User: What surface does this nanobody cover on its target, a TIR domain-containing protein from Nitrosomonas?

Target: MATKLFLSHAHDEAEFALKFADWLEVAFSRSVEVICTSRPSHRIGSGHMVTTGIMKHLRDSKVALSLLTPHGVSNPWLFYEMGAAHALELVFIPCLARGSRFSDLPPQAWEYQGAELYSDADLAKFVRDLAHILKLECPKMIHAKAILGILSSEAV

Starting binder: QVQLQESGGGLVQAGGSLRLSCAASGSTSSIYITGWYRQAPGKEREQVAGINDYGSTNYADSVKGRFTISRDNDTVYLQMNSLKPEDTAVYYCAALLGYSSGSGDRAKYWGQGTQVTVSS

This is the structural model for those sequences.
Amino acid sequence: MATKLFLSHAHDEAEFALKFADWLEVAFSRSVEVICTSRPSHRIGSGHMVTTGIMKHLRDSKVALSLLTPHGVSNPWLFYEMGAAHALELVFIPCLARGSRFSDLPPQAWEYQGAELYSDADLAKFVRDLAHILKLECPKMIHAKAILGILSSEAV
Amino acid sequence: QVQLQESGGGLVQAGGSLRLSCAASGSTSSIYITGWYRQAPGKEREQVAGINDYGSTNYADSVKGRFTISRDNDTVYLQMNSLKPEDTAVYYCAALLGYSSGSGDRAKYWGQGTQVTVSS
């Protein structure tokens, strides 16, 4: 039975998010299942259709990952995800990629241990911390070069 | 366990400078972020600056360009320049431990605070 992880991403970054999700599942020898969920790209004005699927996936997950590129760090859905993870007592991990940095985060997000995914060492630390949180054996080989090109590229 | 001790507070005229220090002791290798917070009389405590274990920094908009956070081993500094009366507050150092500390919950430790008073 695979441990479920929630991964949110910007609507227009699904391909990037799926590659990251697959890399992560392979790193853990598929003992984790990453549930990718698109964040709405528009302002929150209606809530009618947005929340049911997201909340179901969060409830089914052990950890909530938020994939944050430069546009993602300014999206108000970050606060919704943080609040939902807090209420559900999930570990929330901001994952910074494609040029975003800790300095881009709003003050409320400073208190979360995030990951700046820009080097082999960063990825090794992220996977090790995640294995510890999930109470899984830490992978010995994570194939960091397979994903670093995508994680470090600026969006075009 | 982490213990934090602030120092460097005091009275200064507007436009002046102060340097606050936060010395950490105990299980300091588990610290993910060290930050400075402040609380003015009658106001909520607010975040001022933070530095993470990657060395990346963040600042509140109200202090950008005037305050600089830095770290040397287990001591974190806040250099405060161009001080204004609005900066008058008790300044607190806080340390947040990373998940690698062996706890499922993130532990947050506070110093006792140091008073900064900026006179006009």
């Amino acid at each position: 039975m695979a441990t479920k992880l929630f991964l949110s991403h910007a609507h227009d970054e699904a391909e990037f998010a799926l590659k990251f999700a697959d890399w992560l599942e392979v790193a853990f020898s598929r003992s984790v299942e990453v549930i990718c969920t698109s964040r709405p790209s528009h302002r929150i004005g209606s809530g009618h259709m947005v929340t049911t699927g997201i909340m179901k996936h969060l409830r089914d997950s052990k950890v909530a990952l938020s994939l944050l590129t430069p546009h993602g760090v300014s999206n108000p859905w970050l606060f919704y995800e943080m609040g939902a993870a807090h209420a559900l007592e999930l570990v929330f991990i901001p994952c910074l990629a494609r040029g975003s940095r800790f300095s881009d985060l709003p003050p409320q997000a400073w208190e979360y241990q995030g990951a700046e995914l820009y080097s082999d060492a960063d990825l090794a630390k992220f996977v090790r911390d995640l294995a510890h949180i999930l109470k899984l054996e830490c992978p010995k080989m994570i194939h960091a070069k397979a994903i670093l090109g995508i994680l470090s590229s600026e969006a075009v | 366990q982490v213990q934090l001790q602030e120092s460097g507070g005091g009275l200064v005229q507007a436009g002046g400078s102060l340097r606050l220090s936060c010395a950490a002791s105990g299980s300091t290798s588990s610290i993910y972020i060290t930050g400075w917070y402040r609380q003015a009389p009658g106001k909520e405590r607010e975040q001022v600056a933070g530095i993470n274990d990657y060395g990346s920094t963040n600042y509140a908009d109200s202090v950008k360009g005037r305050f600089t956070i830095s770290r040397d081993n287990d001591t974190v500094y806040l250099q405060m320049n161009s001080l204004k009366p609005e900066d008058t507050a008790v300044y607190y150092c806080a340390a947040l431990l990373g998940y690698s500390s062996g706890s499922g919950d993130r532990a947050k430790y506070w110093g006792q605070g140091t008073q900064v008073t900026v006179s006009s």

Model: It covers a patch of helices, loops and a strand. The target offers aromatic F102 and W110 to the binder's CDR2 and framework, charged E111 to binder Y37 and K108, and hydrophobic V91 and I133 to CDR3. Numbering is sequential along each chain, not an antibody scheme. Every structure and binding outcome here is computed rather than measured.

User: What verdict would you give N58M+K108I?

Model: Unfavourable; predicted binding drops sharply. In the starting binder, CDR2's N58 hydrogen-bonds to the backbone of target F102 and L105, and CDR3's K108 forms a salt bridge with target E111. Hydrophobic side chains can do neither, a plausible cause, but the mutant has no reliable model to inspect.

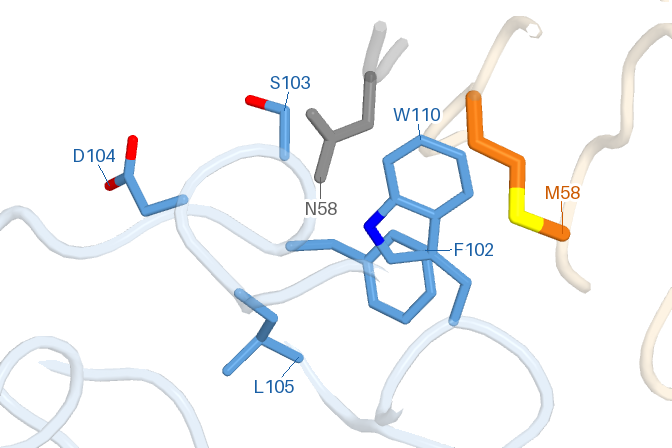
Binder swap N58M near target F102, S103 and W110, with the old side chain gray, the new one orange and target residues blue. These views use one predicted model apiece and draw its polar contacts as dashes; a bond that most other predictions lack is treated as absent in the text.

User: If the binder carried Y32N+S56T, would binding get stronger?

Model: No, it is predicted to weaken greatly. Binder Y32 in CDR1 rests against target Q113, and binder S56 in CDR2 against target F102. Losing the ring or adding a branch could spoil that fit, though the mutant's placement is too uncertain to tell.

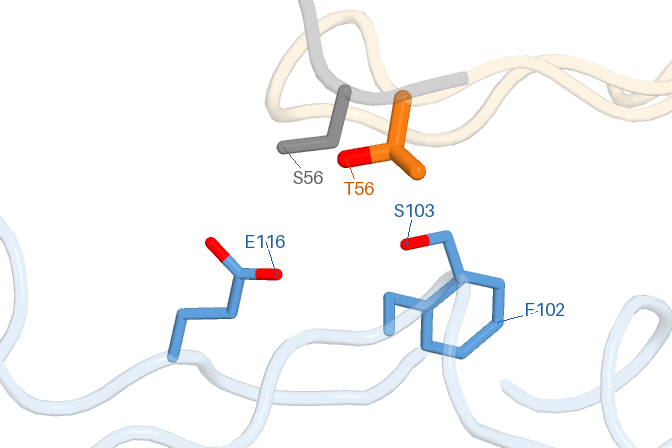
Binder swap S56T beside target F102, S103 and E116.

User: Does N58R+R106Y make a better or a worse binder?

Model: A far worse one, by prediction, with no dependable bound arrangement. Arginine may be too long for the backbone bonds of binder N58. The other swap replaces CDR3's R106, which bonds to the backbone of target E111 and leans on target Y112. Either could be responsible.

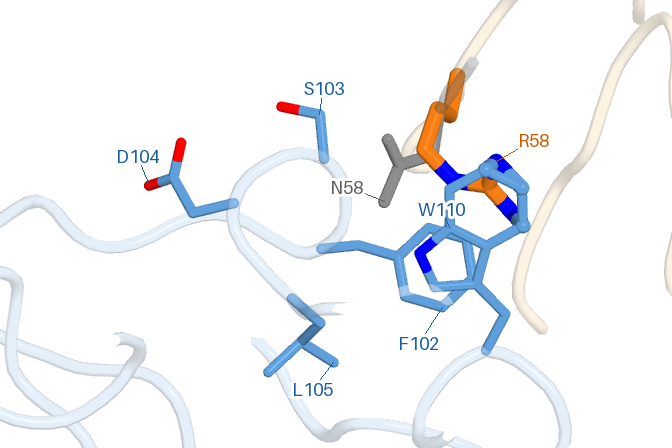
Binder swap N58R beside target F102, S103, L105 and W110.

User: Any binding benefit from G98K+S100A?

Model: Yes, a predicted benefit, making this the best design so far. Neither CDR3 position holds a steady target contact beforehand. Afterwards binder K98 still has none, and binder A100 only grazes target V91, so the contacts do not explain the gain. Both swaps carry forward.

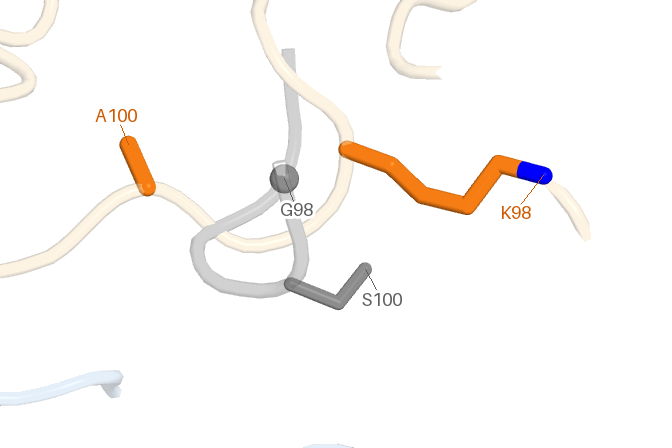
Binder swaps G98K+S100A, with the old binder overlaid on the new pose and no target residue near enough to draw.

User: What is the verdict on Y54L+S56Y?

Model: Unfavourable; modelled binding falls far below the best design so far. Binder Y54 in CDR2 lies across target Q113, A115, D122 and K125, while little S56 meets target F102. Leucine may cover too little, or tyrosine may crowd F102, but the mutant cannot be placed with confidence.

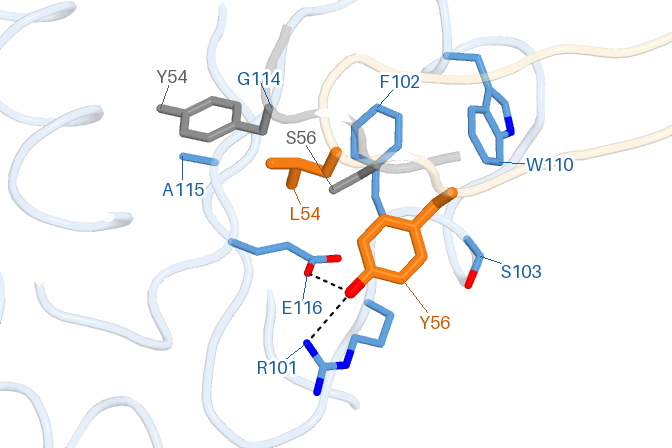
Binder swaps Y54L+S56Y near target F102, W110, G114 and A115.

User: Would I33L+N58G strengthen binding?

Model: Yes, it is predicted to get much stronger, and both swaps join the best design so far. In CDR1, L33 reaches target W110 and E111, whereas I33 has no steady contact. Binder G58 gives up asparagine's backbone bonds and only brushes target F102, S103 and W110.

The binder also shifts. Its Y32 trades bonds to target E111 and Q113 for one to the G114 backbone, which binder N52 releases, and its Q47 bonds to the backbone of target P107. Removing a side chain may let the binder settle better, though neither swap is tested alone.

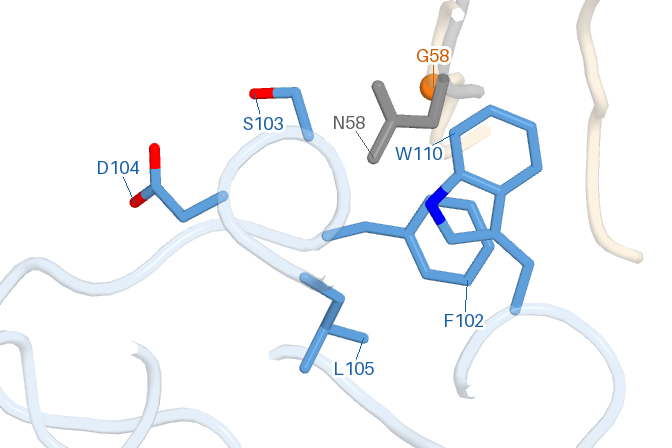
Binder swap N58G beside target F102, S103, L105 and W110.

User: Is the binder better or worse with Y32F+L33I?

Model: Neither; predicted binding stays comparable, and the swaps are not kept. Binder F32 loses tyrosine's bonds to the backbone of target Y112 and G114 and rests on target E111 and Q113, while binder I33 loses touch. The binder moves, and its N52 regains the bond to target G114, perhaps compensating. This hints that G58 matters more than L33 in the preceding gain.

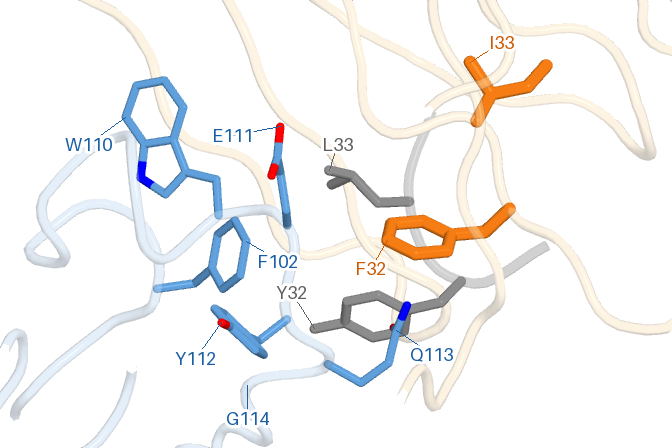
Binder swaps Y32F+L33I near target W110, E111, Y112, Q113 and G114.

User: Any benefit from D53Y+Y99L?

Model: None. It is a large predicted liability. In CDR2, Y53 still touches target K125 but lacks aspartate's salt bridge to it. In CDR3, L99 keeps contact with target Q113 and I133 but loses V91 and F92, including tyrosine's bond to the F92 backbone. Both charge pairing and reach may matter.

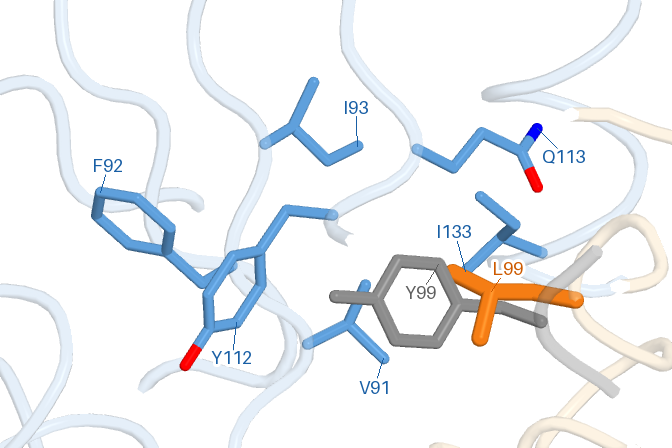
Binder swap Y99L among target V91, F92, Q113 and I133.

User: How would you judge G55D+S101T?

Model: Neutral; predicted binding is flat, so neither swap stays. Binder position 55 in CDR2 has no steady contact either way. In CDR3, T101 lies against target H132 and K135 but lacks serine's bond to the H132 backbone, possibly an even trade.

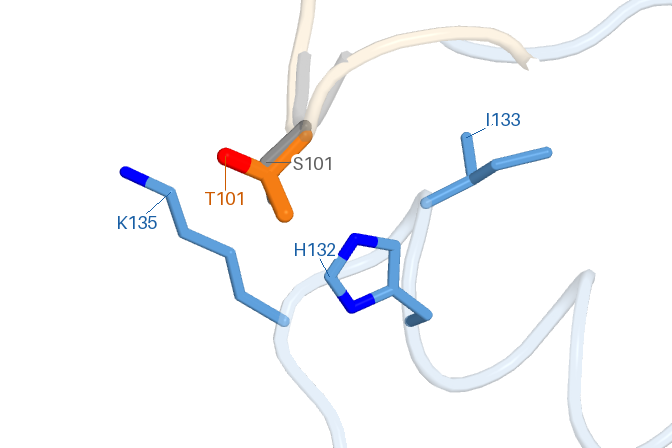
Binder swap S101T beside target H132, I133 and K135.

User: Would binding get stronger with G50F+K108I?

Model: No, it is expected to weaken instead. In CDR2, F50 presses against target F102 and W110, which glycine hardly reaches, but binder I108 loses the salt bridge to target E111. Binder L33 also leaves E111, and binder Y54 leaves target D122. These losses may outweigh the aromatic contact, or the ring itself may be disruptive.

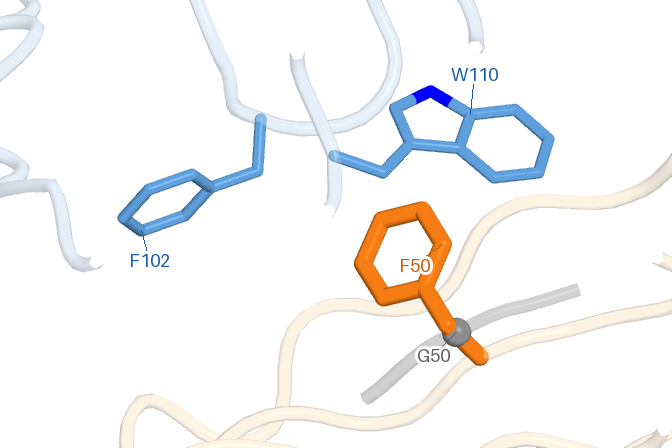
Binder swap G50F beside target F102 and W110.

User: Does D53R+Y99S give a better or a worse binder?

Model: A much worse one in the prediction, without a trustworthy bound structure. Arginine puts a positive charge where binder D53 pairs with target K125, and serine is probably too short to span target V91, F92 and I133 as binder Y99 does. These positions again change together, so their effects cannot be separated.

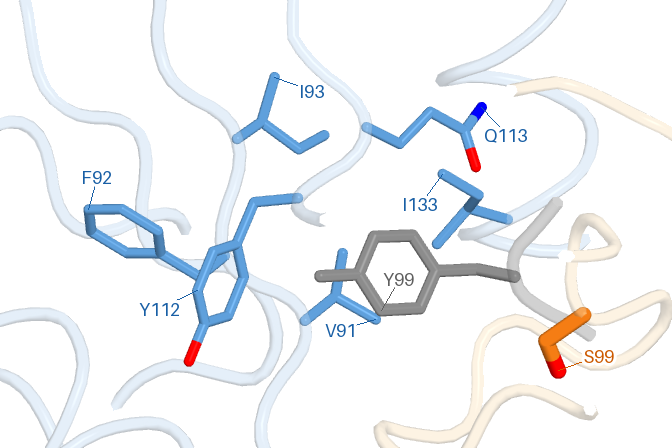
Binder swap Y99S, overlaid on the earlier design's pose, near target V91, F92, Q113 and I133.

User: Any binding benefit from S101Y+G102S?

Model: None; the predicted cost is large. Beforehand, binder S101 and G102 in CDR3 hydrogen-bond to the backbones of target H132 and I133, respectively. Those bonds vanish, with binder Y101 lying against target V91 and S102 just skimming it. The bulky ring or the loss of glycine's flexibility may redirect the loop.

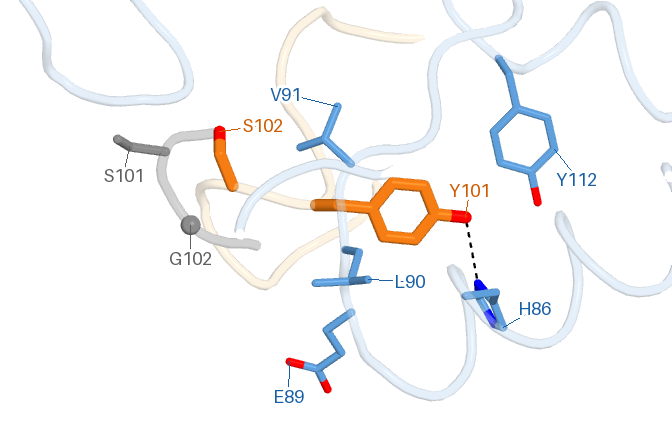
Binder swaps S101Y+G102S near target E89, L90 and V91, with the old binder overlaid on the new pose.

User: What verdict does Y54R+G58K get?

Model: Unfavourable; computed binding goes down steeply. Binder R54 gains a salt bridge to target D122 but loses tyrosine's contact with target A115 and its bond to the F126 backbone. Binder K58 bonds to the backbone of target S103 and L105, while binder Q47 lets go of target P107. The new polar contacts apparently cannot make up for losing the ring, refilling position 58, or both.

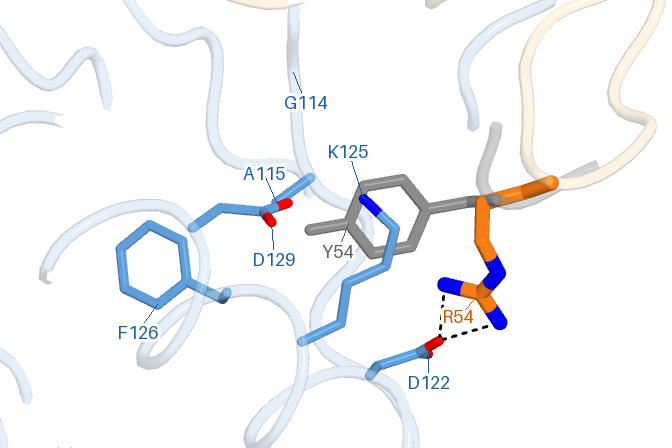
Binder swap Y54R among target A115, D122, K125 and F126.

User: If the binder carried Y32F+K98P, would it bind more strongly?

Model: No, predicted binding stays about the same, and the best design so far is unchanged. Binder F32 loses steady contact, while P98 touches target Q113 as lysine does, without putting a positive charge near target K125. The binder shifts, bringing its L33 against target Y112 and Q113, which may cover for the missing tyrosine.

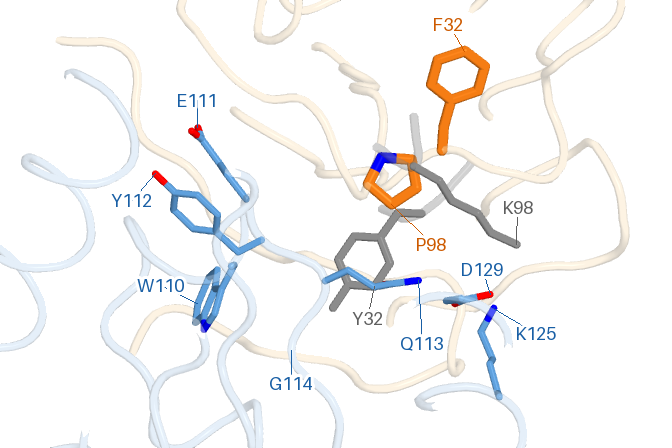
Binder swaps Y32F+K98P near target Y112, Q113, G114 and K125.

User: Better or worse with S101P+D105S?

Model: A better binder, by prediction, and both CDR3 swaps are kept. Binder P101 gives up serine's hydrogen bond and nestles against target H132 and K135. Binder S105 lightly touches target E89, whereas D105 has no steady contact. Proline may steady the loop, or removing a negative charge near E89 may help.

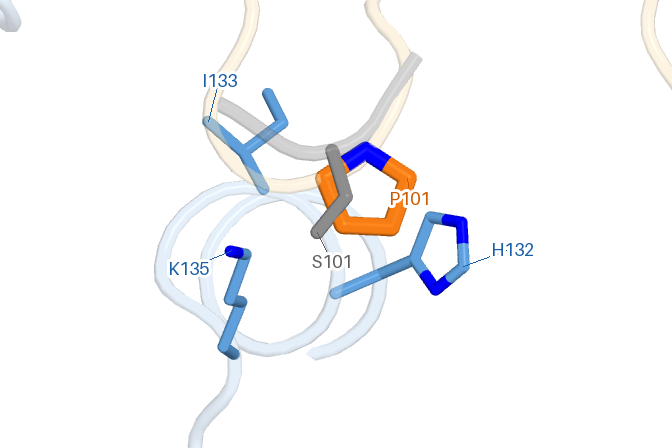
Binder swap S101P beside target H132, I133 and K135.

User: Which design is best overall?

Model: The one carrying I33L+N58G+G98K+S100A+S101P+D105S. It has a confidently modelled interface and is predicted to bind far better than the start.

Final binder: QVQLQESGGGLVQAGGSLRLSCAASGSTSSIYLTGWYRQAPGKEREQVAGINDYGSTGYADSVKGRFTISRDNDTVYLQMNSLKPEDTAVYYCAALLKYAPGSGSRAKYWGQGTQVTVSS

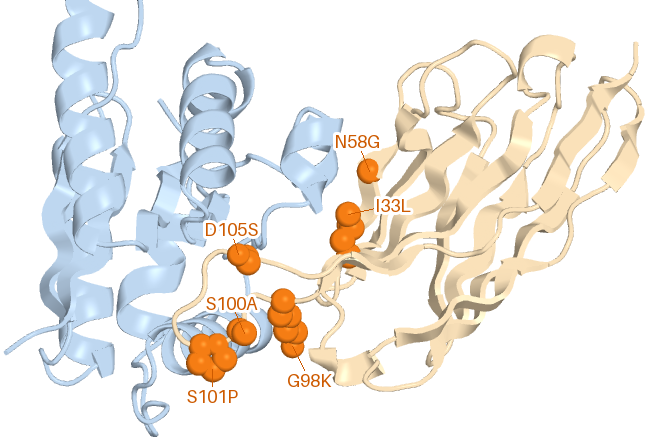
The whole final complex, with the target pale blue, the binder pale orange and side chains that differ from the start as orange spheres.

User: What does this target want from a binder?

Model: The predictions favour tyrosines that both pack and reach the target's backbone: binder Y54 by target A115, K125 and F126, and binder Y99 by target V91, F92 and I133. They also favour matched charges, with binder D53 facing target K125 and binder K108 facing target E111, which binder Y37 and R106 also hold.

Elsewhere on the binder, they favour glycine at 58 alongside L33, glycine at 102 against the target's I133 backbone, K98 with A100, and P101 with S105. Phenylalanine at 32, isoleucine at 33, aspartate at 55, proline at 98 and threonine at 101 are tolerated in the pairs tried.

They argue against long side chains at 58, a bulky ring at 101 with G102 replaced, and giving up those tyrosines or salt bridges. Because the swaps all come in pairs, each preference at a single position remains an inference.